Side-chain swaps in a minibinder against a DUF2190 family protein

The starting design was a 73-residue minibinder that laid two helices against loops of its target, a DUF2190 family protein from Alphaproteobacteria. Every structure and outcome here was computed, and nothing was measured.

Target sequence: MKTKISSGEVIDFTAPAGGTVSGTGVLLGTDLFLIPVTSNVAGDTVSGHANGVFDHVAEGAGSGQAFAVGDPVYWDATNKRITKTTTSNTKVGVAVAAKLTAATTVRFRIKQPA

Starting binder: MSFEELRADLRSIIEKLLRSGRLSREAVEAYLEFYRDVRRQIAEAGYSSSEYREAMALLARARRLVRERARSQ

Computed backbone of the complex, before any changes:
Amino acid sequence: MKTKISSGEVIDFTAPAGGTVSGTGVLLGTDLFLIPVTSNVAGDTVSGHANGVFDHVAEGAGSGQAFAVGDPVYWDATNKRITKTTTSNTKVGVAVAAKLTAATTVRFRIKQPA
Amino acid sequence: MSFEELRADLRSIIEKLLRSGRLSREAVEAYLEFYRDVRRQIAEAGYSSSEYREAMALLARARRLVRERARSQ
């Protein structure tokens, strides 16, 4: 296929202000969510996963942070964590395992923002 | 984790399961792994006898719902 460049599962990007941390999500613009492969300073070229299932830091306190399998999950860019809180957060995937509120990690599948 | 928080979390998951259709094999397996972890946490939490019984009853109800959603109609 002459128009296909790659599978799109891994995307190279320029590390934003503040750099990247391997395994900690980055939301580029409004609608591209990536899991960086490496920790890099701002301006470096970094590879990021655009698809897949990941264990990630998640909100582990307050109320309403129990996840059922299949629940939509959101990116809290301020705290750099996955949350069920929808306000001001972009949907970035679905939970593929359940968690109680107090758990500080969640297993989720990336589903790119609309 | 406090009993009140655990109860609320399990009730939230039960409510989701009550509204769910059929679960995939992968979802069932994920729930069964989760329930083993929660059972261990309940055993270690130091709940009163009545709290322990209610927690285990909620867990059993959640597990029963998962099994029901796994069955062919």

On the binder's first helix, Asp9 hydrogen-bonded to the backbone and side chain of target Thr101, and Lys16 formed a salt bridge with target Asp71. On the second, Tyr31 hydrogen-bonded to the backbone of target Val69, while Phe34 lay along target Ala98, Lys99 and Leu100. Binder Met1, Leu6 and Val38 also gathered around Leu100. Each variant was built from, and compared with, the best design so far, called the parent.

Variant 1. F34L and Q41V replaced the ring lying along target Ala98 to Leu100 and a glutamine that grazed Leu100. The variant was a far poorer predicted binder. It had no reliable placement on the target, perhaps because leucine covers less surface than phenylalanine, though either swap could have contributed.

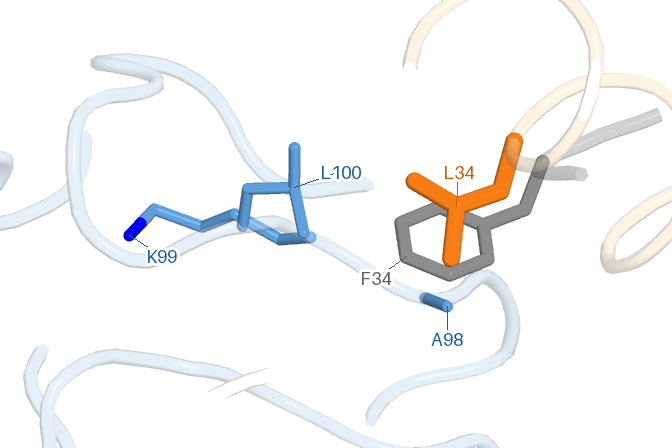
F34L beside target Ala98, Lys99 and Leu100, with the old side chain gray, the new one orange and target residues blue. In every panel, a dashed line is a polar contact in that particular model; only those that persist from model to model count as bonds in the text.

Variant 2. E5I and A30S changed a glutamate resting on target Thr101 and an alanine resting on target Ala97. The predicted effect was positive, and this became the parent. Both contacts survived, and Ser30 added a hydrogen bond to the backbone of target Val96. That bond may have helped, as may a nonpolar neighbor for the methyl group of Thr101.

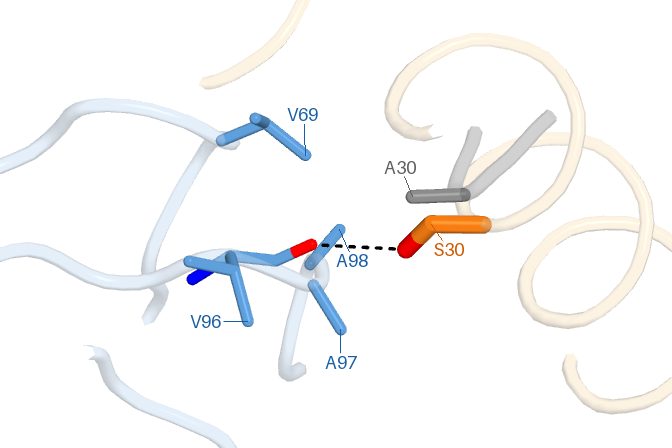
A30S with target Val69, Val96, Ala97 and Ala98.

Variant 3. I5M lengthened the side chain on target Thr101, and F34Y added a hydroxyl to the ring against target Ala98 to Leu100. The predicted effect was strongly negative. No dependable binding mode emerged. Burying a hydroxyl without a partner is one possible cause, but the methionine's share was not separated.

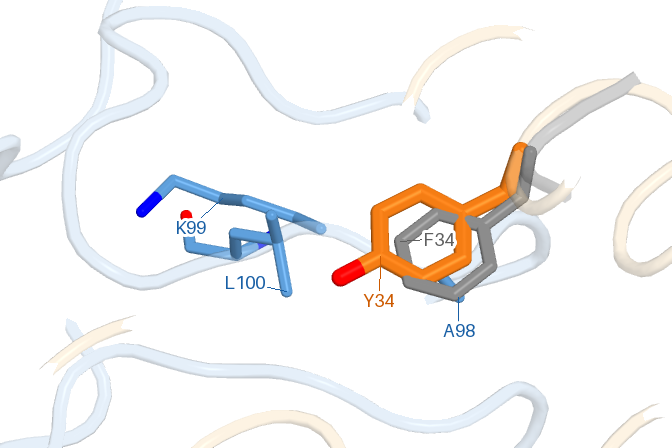
F34Y overlaid on the parent's pose, near target Ala98, Lys99 and Leu100.

Variant 4. K16A removed a lysine that touched target Ala68 and paired with Asp71, while Y47F altered a binder loop residue with no lasting target contact. The result was a better predicted binder, and both swaps were kept. Ala16 only brushed Ala68, Phe47 stayed off the interface, and binder Met1 lost contact with target Leu100 and Ala102. These contacts did not explain the gain.

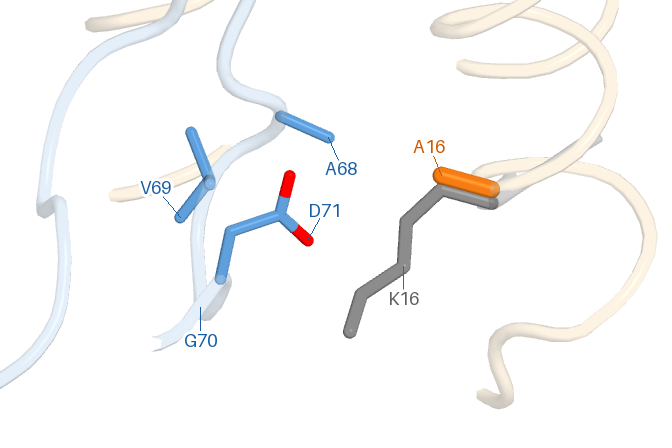
K16A with target Ala68, Val69, Gly70 and Asp71.

Variant 5. I5F and A27M enlarged the residue on target Thr101 and an alanine just within reach of target Val69. This made a poorer predicted binder. Met27 settled against Val69, but Phe5 left Thr101 and only skimmed target Gly62 and Ser63. The lost packing may have outweighed the new contact.

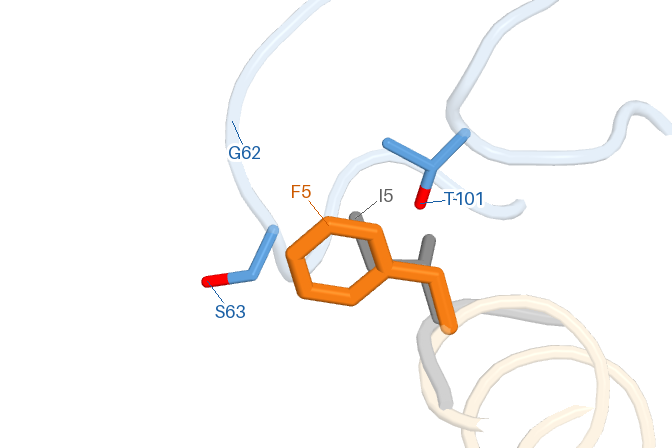
I5F with target Gly62, Ser63 and Thr101.

Variant 6. Y31G removed the tyrosine that bonded to the backbone of target Val69 and leaned on Val69 and Ala98, and F34Y altered the ring along target Ala98 to Leu100. The pair had a large negative predicted effect, leaving no trustworthy complex. Glycine offers neither ring nor hydroxyl and tends to loosen helices, which probably added to any cost of Tyr34.

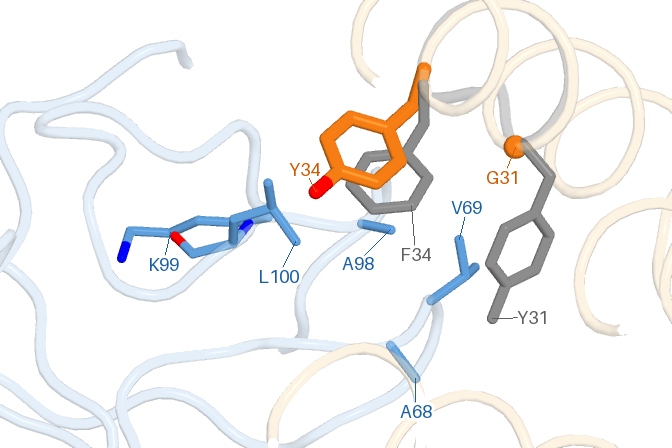
Y31G and F34Y overlaid on the parent's pose, near target Val69, Ala98 and Leu100.

Variant 7. Y31M and F34I put aliphatic side chains in place of the two rings covering target Val69 and Ala98 to Leu100. A much poorer predicted binder resulted, with its position on the target uncertain. Hydrophobicity alone seemed insufficient to replace the flat rings and the tyrosine's hydrogen bond.

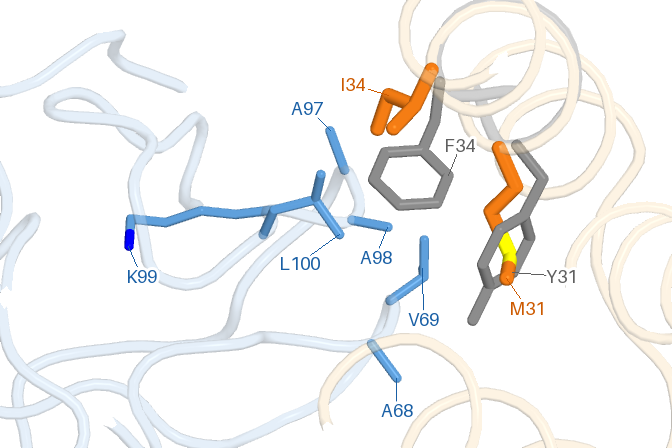
Y31M and F34I overlaid on the parent's pose, near target Val69 and Ala97 to Leu100.

Variant 8. S30A removed the hydroxyl bonded to the backbone of target Val96, and Q41E charged a residue at the fringe of target Leu100. The predicted effect was negative. Ala30 rested on target Ala97 without the bond, and Glu41 still grazed Leu100. Together with variant 2, this suggested that the serine's bond was useful, although the new charge could also have mattered.

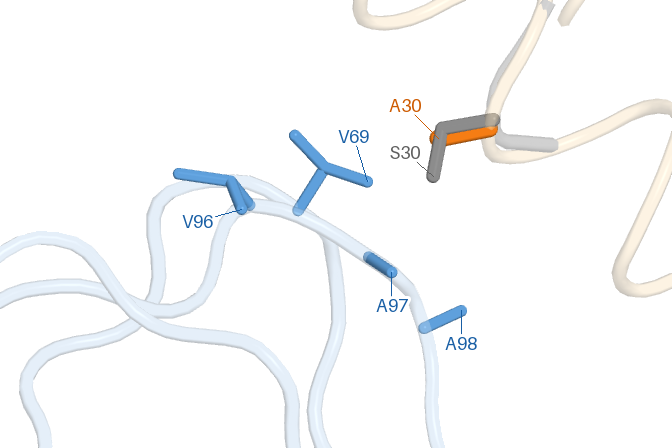
S30A with target Val69, Val96, Ala97 and Ala98.

Variant 9. I5L reshaped the residue on target Thr101, and D9N neutralized the aspartate that bonded twice to Thr101 and touched target Ala66 and Leu100. The variant was a far poorer predicted binder and could not be placed reliably. A carboxylate can accept hydrogen bonds on both oxygens, so trading one for an amide donor may have broken the paired arrangement.

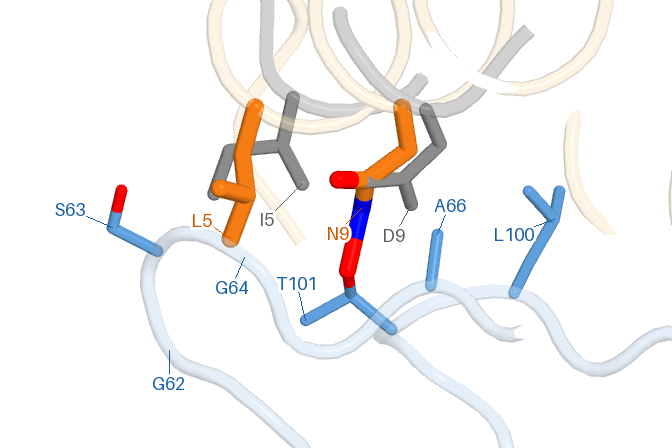
D9N and I5L with target Gly62, Ala66, Leu100 and Thr101.

Variant 10. I5L and D9K changed the same two neighbors of target Thr101, this time reversing the aspartate's charge. The predicted effect was sharply negative, and no credible interface remained. Lysine is long and its ammonium group cannot accept hydrogen bonds, making it an unlikely partner for the threonine's backbone NH.

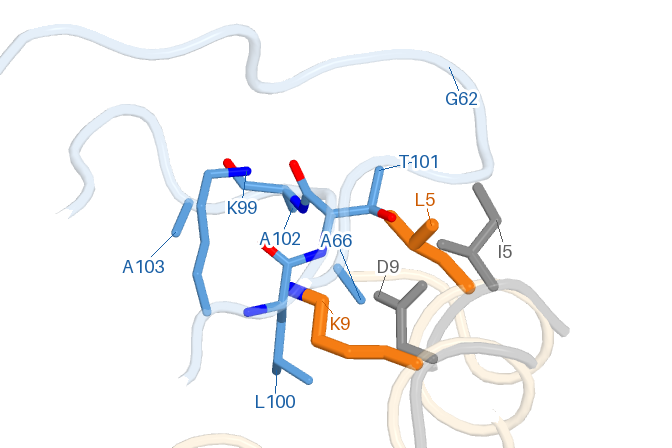
D9K and I5L overlaid on the parent's pose, near target Ala66, Leu100 and Thr101.

Variant 11. I5V shortened the side chain resting on target Thr101, and D9T replaced the carboxylate bonded to it. This too was a much poorer predicted binder, with no settled placement. Threonine's single hydroxyl probably could not supply both bonds, and both new residues are modest helix formers.

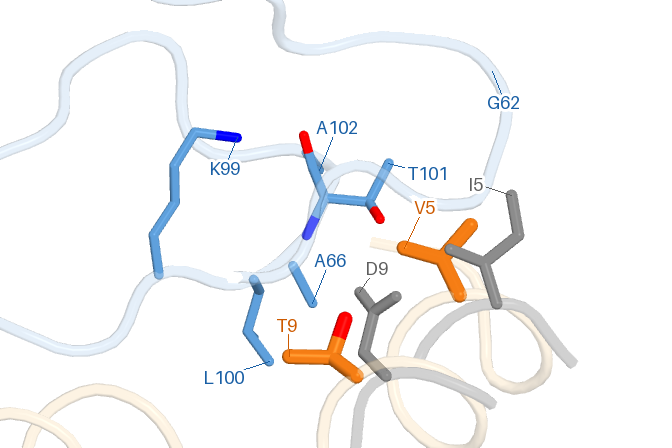
D9T and I5V overlaid on the parent's pose, near target Ala66, Leu100 and Thr101.

Variant 12. L6A trimmed a leucine lying against target Leu100, and D9Q exchanged the aspartate at target Thr101 for a longer, neutral amide. A large negative effect was predicted. The complex was too uncertain to read, but thinner packing and mismatched hydrogen bonding were both plausible causes.

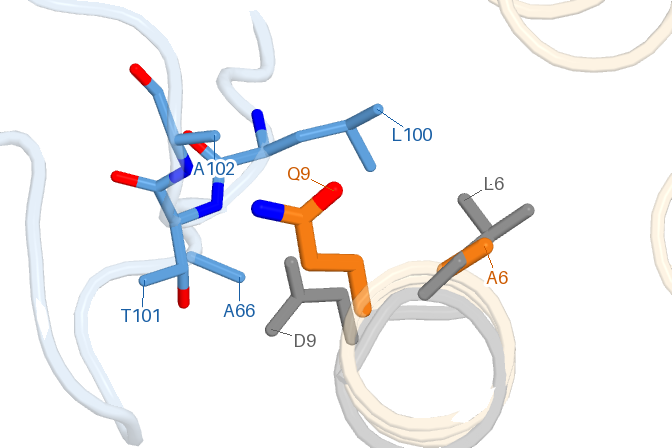
D9Q and L6A overlaid on the parent's pose, near target Ala66, Leu100 and Thr101.

Variant 13. A27G removed a methyl that brushed target Val69, and V38K replaced a valine against target Leu100. The predicted effect was heavily negative, and the binder lacked a convincing position. A charge beside the nonpolar leucine may have been costly, and glycine may have weakened the second helix.

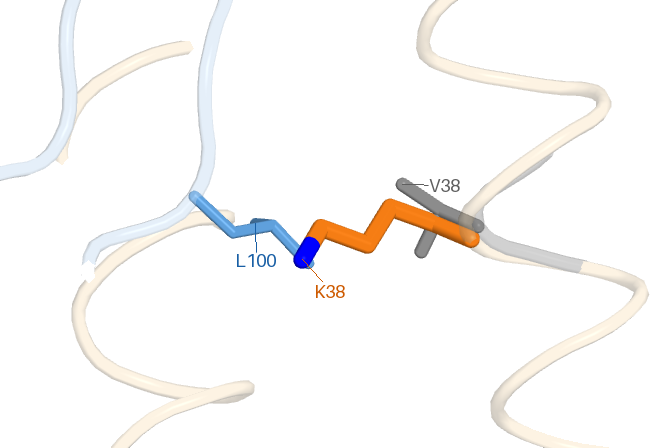
V38K overlaid on the parent's pose, near target Leu100.

Variant 14. A16S changed an alanine that skimmed target Ala68, and S20R changed a binder loop serine with no persistent target contact. The predicted effect was about neutral, so the parent stayed. Ser16 hydrogen-bonded to target Asp71, while Arg20 formed a salt bridge with Asp71, lay against target Gly70 and bonded to its backbone. Competition from water may have left these polar contacts little net value.

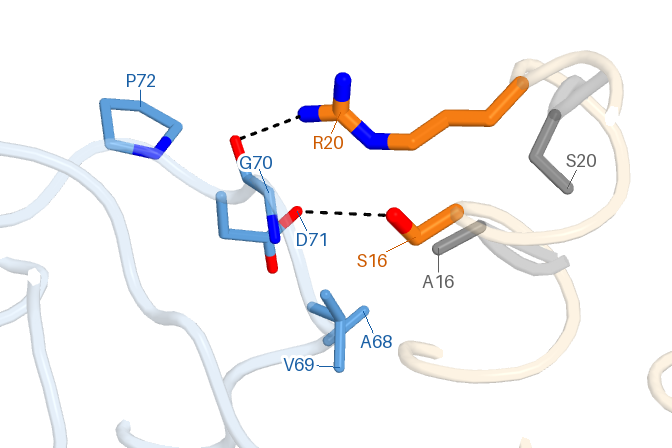
S20R and A16S with target Ala68, Gly70, Asp71 and Pro72.

Variant 15. L6F enlarged the leucine on target Leu100, and F34L shrank the residue spanning target Ala98 to Leu100. The exchange gave a far poorer predicted binder. Phe6 still met Leu100, and Leu34 kept Ala98 and Leu100 but lost Lys99. Binder Ser30 moved its backbone partner from target Val96 to Ala98, while binder Ile13 and Ala27 gained packing with target Ala68 and Val69, respectively. The helices may have shifted into a less favorable fit.

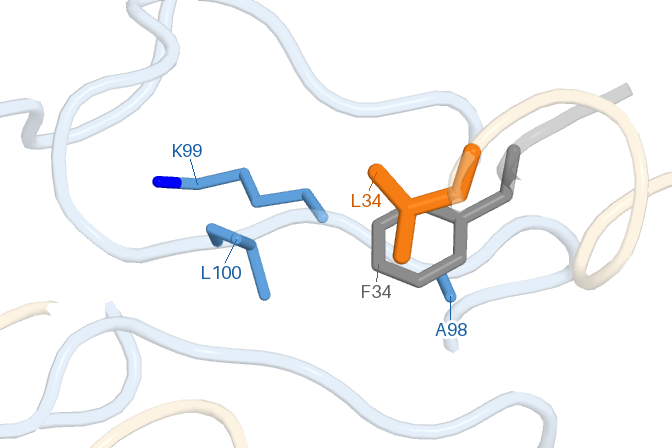
F34L with target Ala98, Lys99 and Leu100.

Variant 16. Y35F and A43R changed two residues of the second helix, neither in regular contact with the target. The variant was a better predicted binder and became the parent. The new residues also stayed off the interface, so contacts offered no explanation. An effect on the binder's own fold was possible.

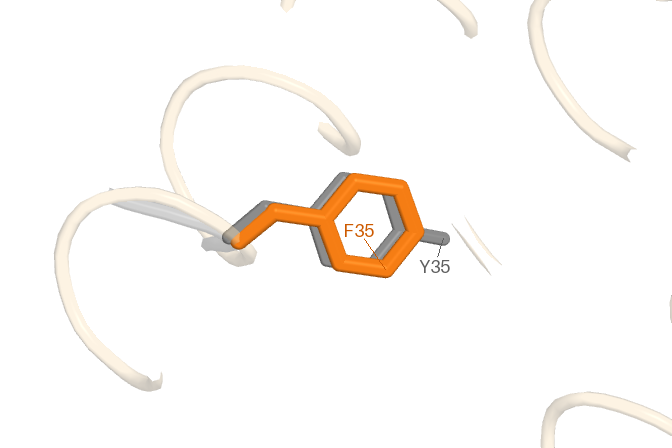
Y35F, with no target residue close enough to be drawn.

Variant 17. Y31V replaced the tyrosine bonded to target Val69 and resting on Ala98, and F34Y added a hydroxyl to the ring along target Ala98 to Leu100. The predicted effect was strongly negative, with no reliable bound arrangement. Valine's side chain cannot make the tyrosine's bond, and Tyr34 may again have been too polar for its site.

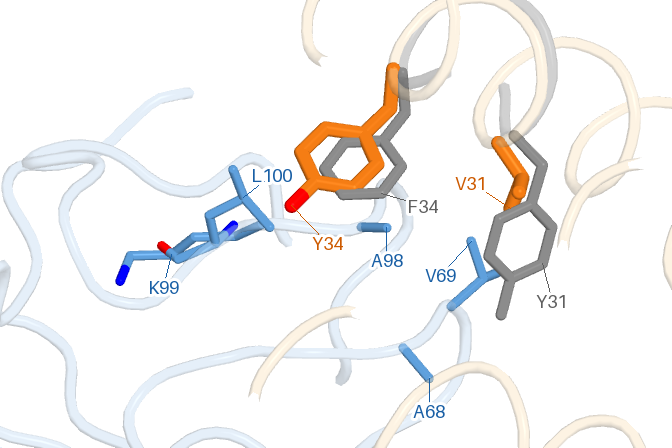
Y31V and F34Y overlaid on the parent's pose, near target Val69, Ala98 and Leu100.

The best design was variant 16, which carried E5I, K16A, A30S, Y35F, A43R and Y47F. It was a far better predicted binder than the start, and its interface was modelled with confidence.

Final binder: MSFEILRADLRSIIEALLRSGRLSREAVESYLEFFRDVRRQIREAGFSSSEYREAMALLARARRLVRERARSQ

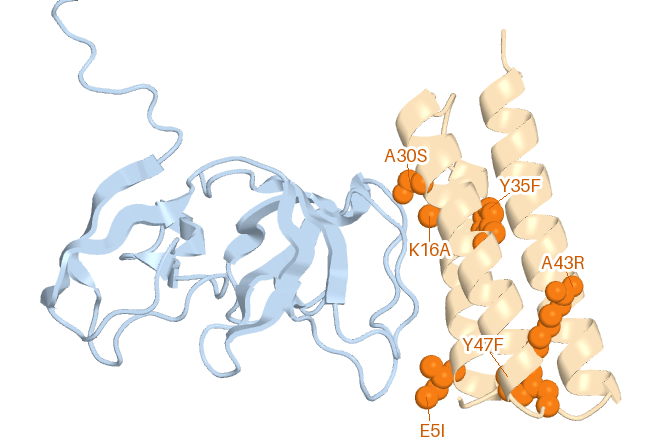
The final complex, with the target pale blue, the binder pale orange and side chains that differ from the start as orange spheres.

For this target, the predictions favored hydrogen bonds to loop backbone combined with nonpolar packing around target Leu100. The bonds came from a short carboxylate at binder Asp9, a small hydroxyl at Ser30 and a phenol at Tyr31, reaching target Thr101, Val96 and Val69, respectively. The packing came from a plain aromatic ring at binder Phe34, aliphatic Leu6 and Val38 beside Leu100, and Ile5 against Thr101. Swaps always came in pairs, so each residue's importance remains an inference.

The predictions argued against replacing binder Asp9, Tyr31 or Phe34, even with close relatives at positions 9 and 34. Variants that resized Leu6, put a charge at position 38 or put a ring at position 5 also fared worse. A salt bridge to target Asp71 appeared dispensable, so the predictions favor securing the backbone bonds and the fit around Leu100 ahead of adding polar contacts there.